Q: What surface does this nanobody cover on its target, a LytR/AlgR family response regulator transcription factor from Paenibacillus?

Target: MAICINNPALSKEISNRLRQCCFPNGIQVSITYHNENSLLREMSSGKYDLIFLHVNIPRQQALQIVEKSNVNVIFVCTCLTVSFYSDLGAFDNVIFLKEPSIKDNICVLVNETLRLKSIREREVLLIKNQHGIFKVRLCDILFLENHDKSIHIHTQTEAITSFSTMKEYECKLVNHGFYRCHTSYIVNTNYIASIQANVLSLINNQTIPISRYRKKGLLETYSFHGVM

Starting nanobody: EVQLVESGGGLVQTGDSLRLSCAASGSTFLINKMAWFRQAPGKQRELVARVAKNGDTRYADFAKVRFTISRDTAKQTVYLQMSSLRPEDTAVYYCAVRLLRVDYWGQGTQVTVSS

Co-folded model of the target and the binder:
Amino acid sequence: MAICINNPALSKEISNRLRQCCFPNGIQVSITYHNENSLLREMSSGKYDLIFLHVNIPRQQALQIVEKSNVNVIFVCTCLTVSFYSDLGAFDNVIFLKEPSIKDNICVLVNETLRLKSIREREVLLIKNQHGIFKVRLCDILFLENHDKSIHIHTQTEAITSFSTMKEYECKLVNHGFYRCHTSYIVNTNYIASIQANVLSLINNQTIPISRYRKKGLLETYSFHGVM
Amino acid sequence: EVQLVESGGGLVQTGDSLRLSCAASGSTFLINKMAWFRQAPGKQRELVARVAKNGDTRYADFAKVRFTISRDTAKQTVYLQMSSLRPEDTAVYYCAVRLLRVDYWGQGTQVTVSS
């Protein structure tokens, strides 16, 4: 876990409470302290399960952390401002924790947050190709592509060929935030950075075409799974 | 674990109204968004309407005039009021909830609109 809170007394209270929590399956809490700049440098390493911030963080840095993070972010606050809530409260990985509630609620909140992360990370796709059988976590998949008469499943680091069909994958992935935006593409809507006239961009700067008649359904689905 | 129970579907005539309900139970503490989707045979699943935890709503274009989504926060229940039903509204209607990038789906309830 990462703690990026400029108040030393509050940071210590949180870390002490977290060390007292009972976590299932013998999970041990590892805590790293950061300022905003050191957190931004290290969060791409993927080593954190949860990030704690204070609402006094500069707004642009808070947005950078939340938008680039593949982990849940807990904002500790005395009260919520309307602007902070409207900007960050729409993100699906953001939770607010009021300071008076830390003593009673932090362990339950963190346990539930970690449990939901584990559920998301256990969801896998089995892929058969000429090289064998592969497991890929759904949360690691950016998009699927029908190219050269085969299906290519793209993660941030690799592409895996599959013998299955686009229709089979559309059916398997419909409940997991994926949308078939083109006859040859299925996208993970959780990783869309922008949607334009005939294309979308993913967080890795990959562009994916959108079929004209599928665009409305994409935007509607994205409003549930995205920031909007 | 979250469980979703849909109710209120059935067979109705063109021009009728229906009210769908979906009750969420279990670990509902972190529910962010609740929604209704629908899927007709041979078609792609599509959003009908969604409501966020702050009360903000969004509707598909076909639903903006005829359908109303609402949420009872105390009961963690989402409703879809459907009016002026048409045969093209025939589909399986699914309740969905989103908690911290995890989605839960109901089993679906059939709505059939005869001419």

A: It spans the target helices bearing Leu116 and Phe224, plus the loop around Asp92. Numbering is sequential along each chain, not by antibody convention. All structures and binding effects here are computed, with no experimental test.

Q: The first trial is p.Arg50Leu+p.Arg58Pro. Both arginines contact target Ser223, and Arg50 also hydrogen-bonds to the Met228 backbone. What happens?

A: The pair is predicted to be neutral, and the start remains the baseline. Leu50 lies against target Ser223, Phe224 and Met228, and Pro58 against Met228. Nonpolar contact may offset the lost hydrogen bonds.

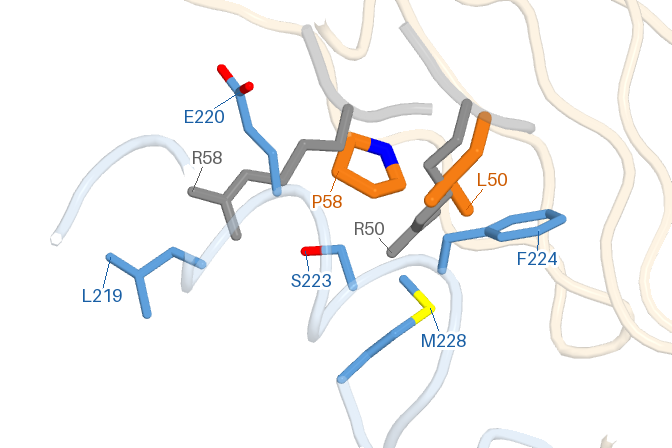
Swaps p.Arg50Leu+p.Arg58Pro near target Ser223, Phe224 and Met228, with old side chains gray, new ones orange and target residues blue. The close-ups each come from a single predicted structure, whose polar contacts are dashed; only those that persist from model to model count as bonds in the text.

Q: And p.Ala96Val+p.Arg101Phe? Ala96 touches target Phe224, while Arg101 bonds to the Ser69 backbone and lies near Asp92, Asn93 and Arg120.

A: A large predicted loss. No reliable binding arrangement emerges, so contacts cannot explain it.

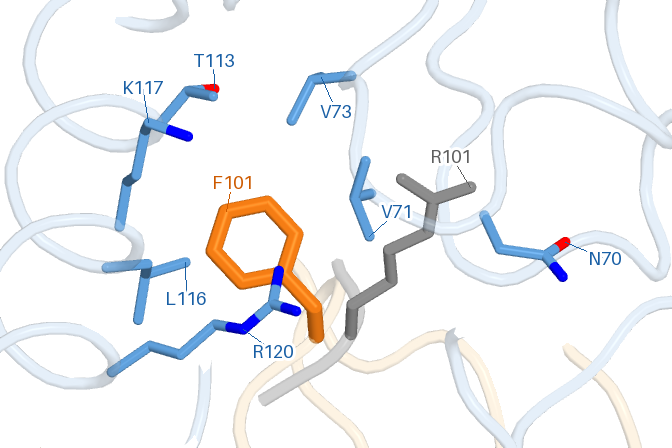
Swap p.Arg101Phe near target Asn70, Val71 and Arg120.

Q: What about p.Lys53Arg+p.Arg98Lys? Lys53 grazes target Tyr85, Gly89 and Val94. Arg98 salt-bridges Asp92 and hydrogen-bonds to Asn190.

A: This is predicted to be beneficial and becomes the baseline. Arg53 hydrogen-bonds to the target backbone at Gly89 and Val94. Lys98 keeps the salt bridge and bonds to His225. Either could contribute.

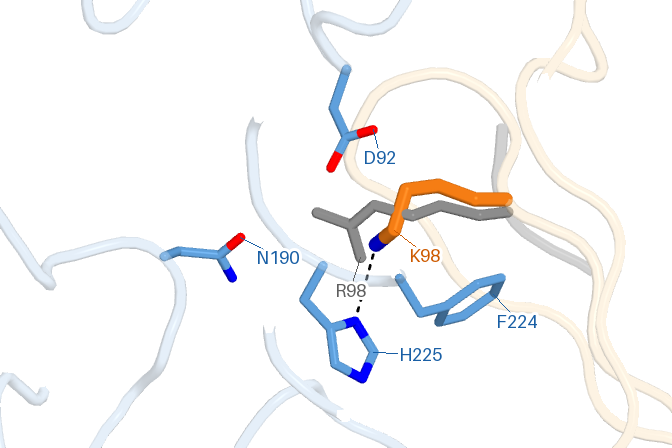
Swap p.Arg98Lys among target Asp92, Asn190, Phe224 and His225.

Q: Next is p.Asn32Thr+p.Leu99Tyr. Asn32 hydrogen-bonds to target Phe91 and Asp92, and Leu99 rests on Leu116.

A: A large predicted gain makes this the baseline. Thr32 both bonds to and nestles against target Asp92. Tyr99 retains Leu116 and adds a hydrogen bond to Glu112, plausibly suiting a helix face that mixes nonpolar and acidic groups.

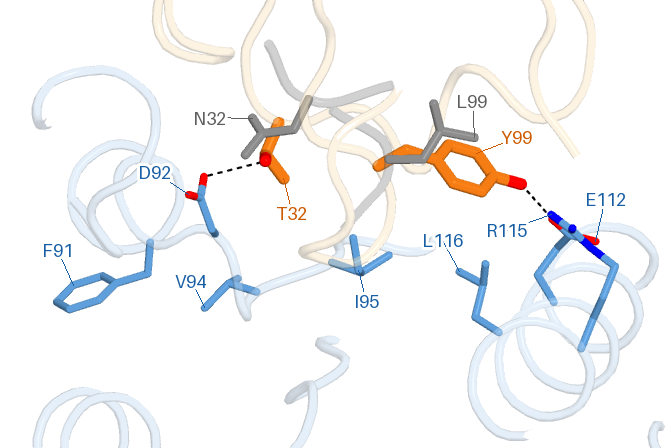
Swaps p.Asn32Thr+p.Leu99Tyr near target Asp92, Glu112 and Leu116.

Q: How does p.Arg53Tyr+p.Leu100Arg fare? Arg53 now bonds to the target backbone at Gly89, Phe91 and Val94. Leu100 sits against Ile95, Glu112 and Leu116.

A: It is predicted to be severely damaging, and the model cannot place the binder with confidence. Putting a charge in Leu100's largely nonpolar site is one possible cause.

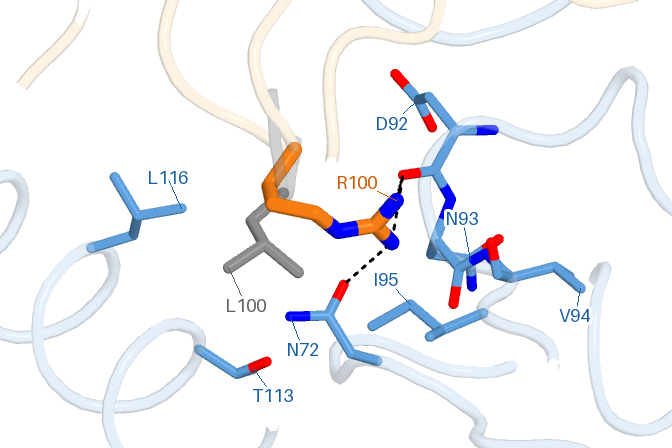
Swap p.Leu100Arg near target Asn72, Ile95 and Leu116.

Q: Take p.Thr32Asn+p.Ala35Phe, where Thr32 holds target Asp92 and Ala35 meets Phe224.

A: The pair is predicted to be strongly deleterious. Asn32 bonds to the target backbone at Phe91, Asp92 and Val94, and Phe35 still meets Phe224. Asparagine served in earlier baselines, so crowding by the new ring is a suspect, though unproven.

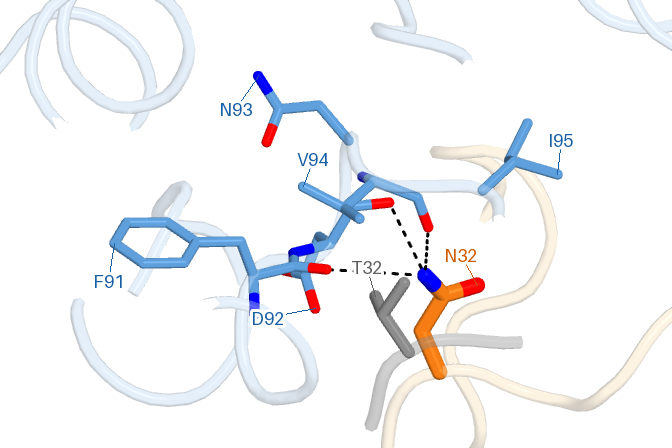
Swap p.Thr32Asn beside target Phe91, Asp92 and Val94.

Q: What of p.Leu30Trp+p.Leu100Asp? Both leucines touch target Ile95 and Glu112, and Leu100 also reaches Leu116.

A: The predicted loss is large. Trp30 adds target Leu109, while Asp100 bonds to Asn72 but leaves Ile95 and Glu112. A carboxylate probably fits poorly between nonpolar side chains and near another acid.

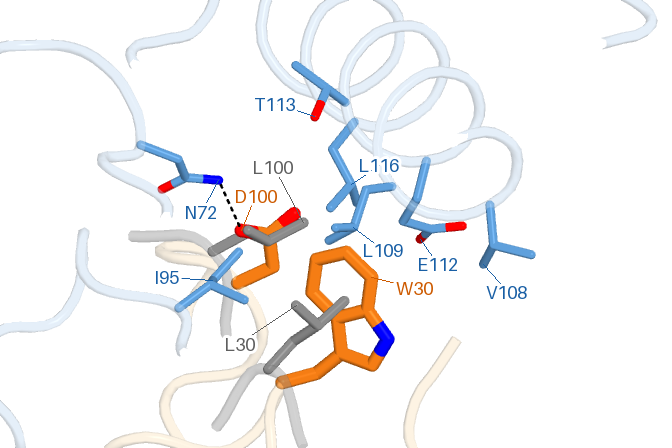
Swaps p.Leu30Trp+p.Leu100Asp near target Asn72, Ile95, Leu109 and Glu112.

Q: In p.Arg53Met+p.Asp103Tyr, Arg53 starts with its bonds to the target backbone, and Asp103 with one to His225. The result?

A: It is predicted to be highly damaging. Met53 stays against target Gly89 and Phe96, but only its main chain hydrogen-bonds. Tyr103 spreads over His176, Gly177, Phe224 and His225 and bonds to Asn190. Losing either charge might matter, or the ring might shift the binder.

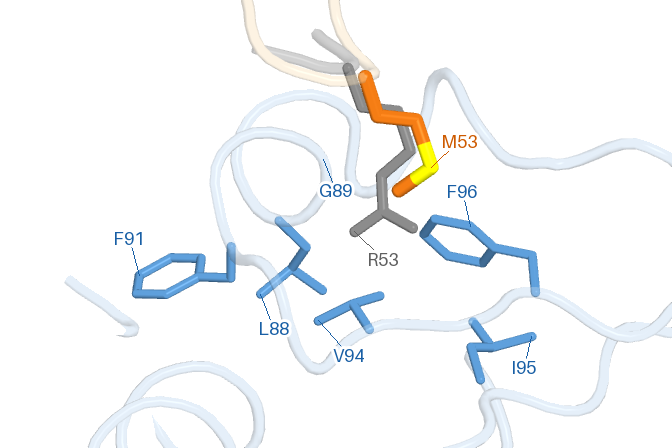
Swap p.Arg53Met near target Gly89, Phe91, Val94 and Phe96.

Q: Consider p.Val97Thr+p.Leu100Phe. Val97 only brushes target Phe224, and Leu100 occupies its site by Ile95 and Leu116.

A: A steep predicted loss. Thr97 remains marginal, while Phe100 adds target Asn72, Leu109 and Thr113. The contacts offer no clear explanation. The ring may be too bulky, or threonine may unsettle the binder's loop.

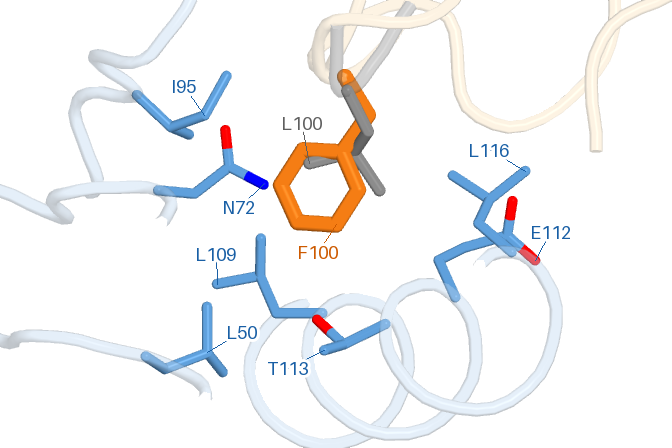
Swap p.Leu100Phe among target Asn72, Ile95, Leu109, Thr113 and Leu116.

Q: And p.Ala96Ile+p.Tyr99Glu? Ala96 adjoins target Phe224, while Tyr99 bonds to Glu112 and covers Leu116.

A: These swaps are predicted to be markedly deleterious. Glu99 brings a negative charge next to target Glu112, likely replacing a hydrogen bond with repulsion. Ile96 still touches Phe224 but may crowd it.

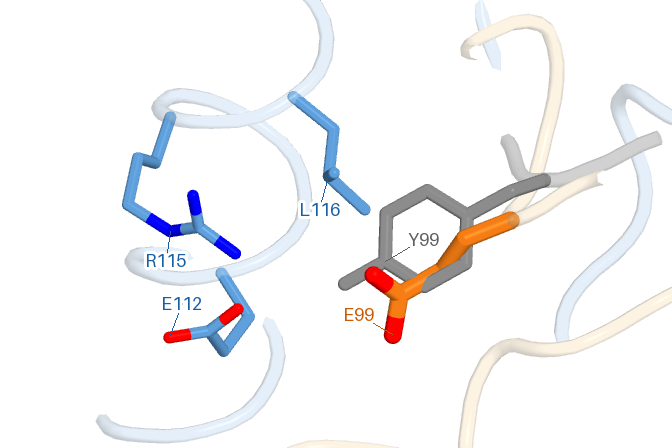
Swap p.Tyr99Glu near target Glu112, Arg115 and Leu116.

Q: What does p.Arg50Tyr+p.Tyr99Phe do? Arg50 bonds to the backbone of target Ser223, and Tyr99 to Glu112.

A: It brings a predicted loss. Tyr50 preserves the bond and adds target Phe224. Phe99 keeps Leu116 but loses Glu112, suggesting that the hydroxyl helps, although the swaps are not separated.

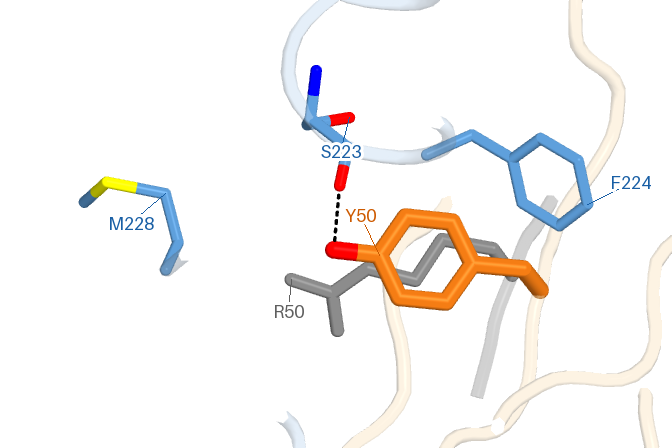
Swap p.Arg50Tyr near target Ser223, Phe224 and Met228.

Q: How about p.Arg53Lys+p.Tyr59Arg? Arg53 engages the target backbone at Gly89, Phe91 and Val94, and Tyr59 skims Glu220.

A: This is predicted to be tolerated, with no real change, so the baseline stays. Lys53 makes only glancing contacts and Arg59 no lasting ones. Arg53's hydrogen bonds therefore look dispensable, at least when positive charge remains.

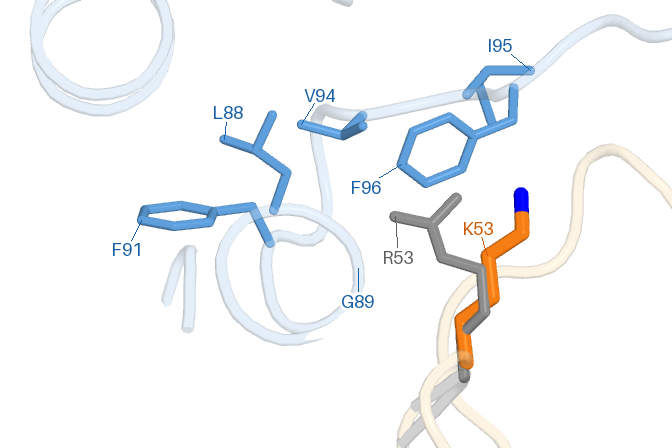
Swap p.Arg53Lys near target Gly89, Phe91 and Val94.

Q: Then p.Leu30Pro+p.Val102Arg, with Leu30 against target Ile95 and Glu112, and Val102 against Leu116?

A: The pair is predicted to be advantageous and is carried forward as the baseline. Arg102 forms a salt bridge with target Glu123. Pro30 has no persistent contact, but binder Thr28 gains target Val108 and binder Phe29 gains Leu109. The charge pair, a reshaped CDR1 or both may help.

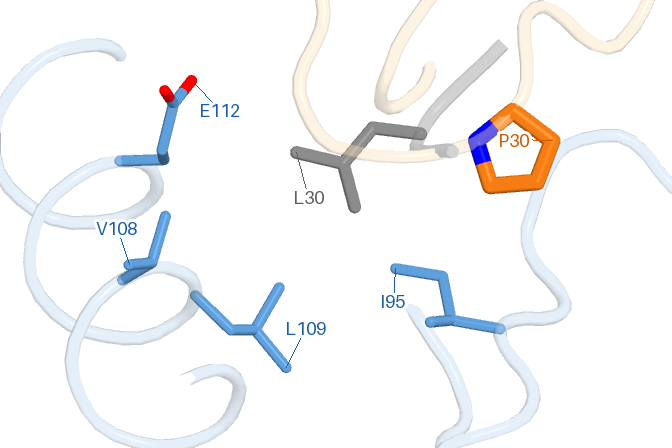
Swap p.Leu30Pro near target Ile95, Val108, Leu109 and Glu112.

Q: What follows from p.Phe29Gln+p.Arg101Met? Phe29 covers target Leu97, Asn105, Val108 and Leu109. Arg101 bonds to the Asn70 backbone and lines Val71, Asn72 and Asn93.

A: A major predicted loss. Gln29 retains only target Leu109, and Met101 keeps its neighbors but not the hydrogen bond. Uncovering the nonpolar patch and losing that bond could both be costly.

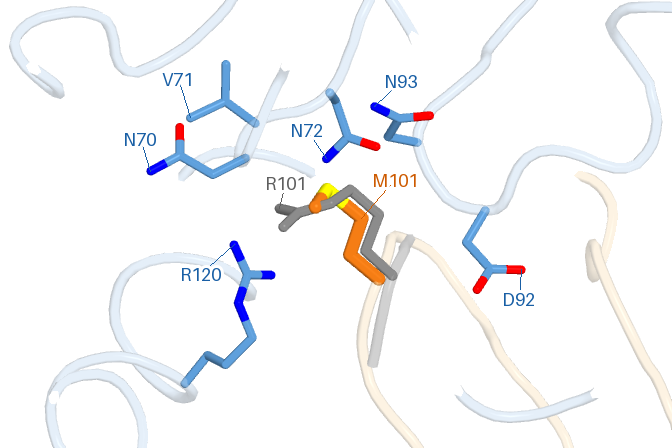
Swap p.Arg101Met near target Asn70, Val71, Asn72 and Asn93.

Q: And p.Leu100Gln+p.Tyr104Trp? Leu100 contacts target Ile95, Glu112 and Leu116, while Tyr104 hardly reaches Leu116.

A: This is predicted to be very damaging. Trp104 stays peripheral. Gln100, like aspartate, bonds to target Asn72 and gives up Ile95 and Glu112, apparently a poor exchange.

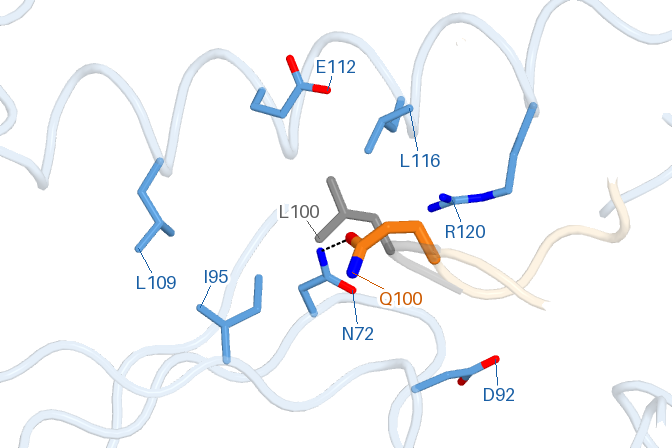
Swap p.Leu100Gln near target Asn72, Ile95, Glu112 and Leu116.

Q: Which design is best overall?

A: The one carrying p.Leu30Pro+p.Asn32Thr+p.Lys53Arg+p.Arg98Lys+p.Leu99Tyr+p.Val102Arg. It shows a large predicted gain over the start, with a confidently modeled interface.

Final nanobody: EVQLVESGGGLVQTGDSLRLSCAASGSTFPITKMAWFRQAPGKQRELVARVARNGDTRYADFAKVRFTISRDTAKQTVYLQMSSLRPEDTAVYYCAVKYLRRDYWGQGTQVTVSS

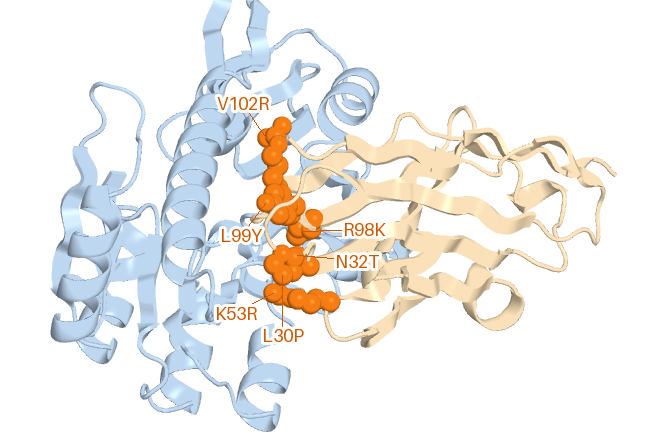
The whole final complex, with the target pale blue, the binder pale orange and side chains that differ from the start as orange spheres.

Q: So what does this target want from a binder?

A: The predictions favor nonpolar side chains of suitable size: binder Phe29 over target Leu97, Val108 and Leu109, and binder Leu100 between target Ile95 and Leu116. Around target Phe224, they favor small residues at binder positions 35 and 96, alongside Phe37.

Polar contacts complete the fit. Target Asp92 takes a salt bridge from binder Lys33 and contacts from Thr32 and Lys98, while target Glu123 pairs with binder Arg102. The models also favor arginine or lysine at binder position 53 and arginine at 101, facing target backbone. Tyrosine fares best at 99, though its contacts with target Glu112 and Leu116 are not evident in the final model.

They disfavor polar, charged or aromatic replacements for Leu100, an acid at 99, a polar residue at 29 and extra bulk against target Phe224. Because every swap comes paired with another, each preference is an inference, and more contacts alone do not ensure better predicted binding.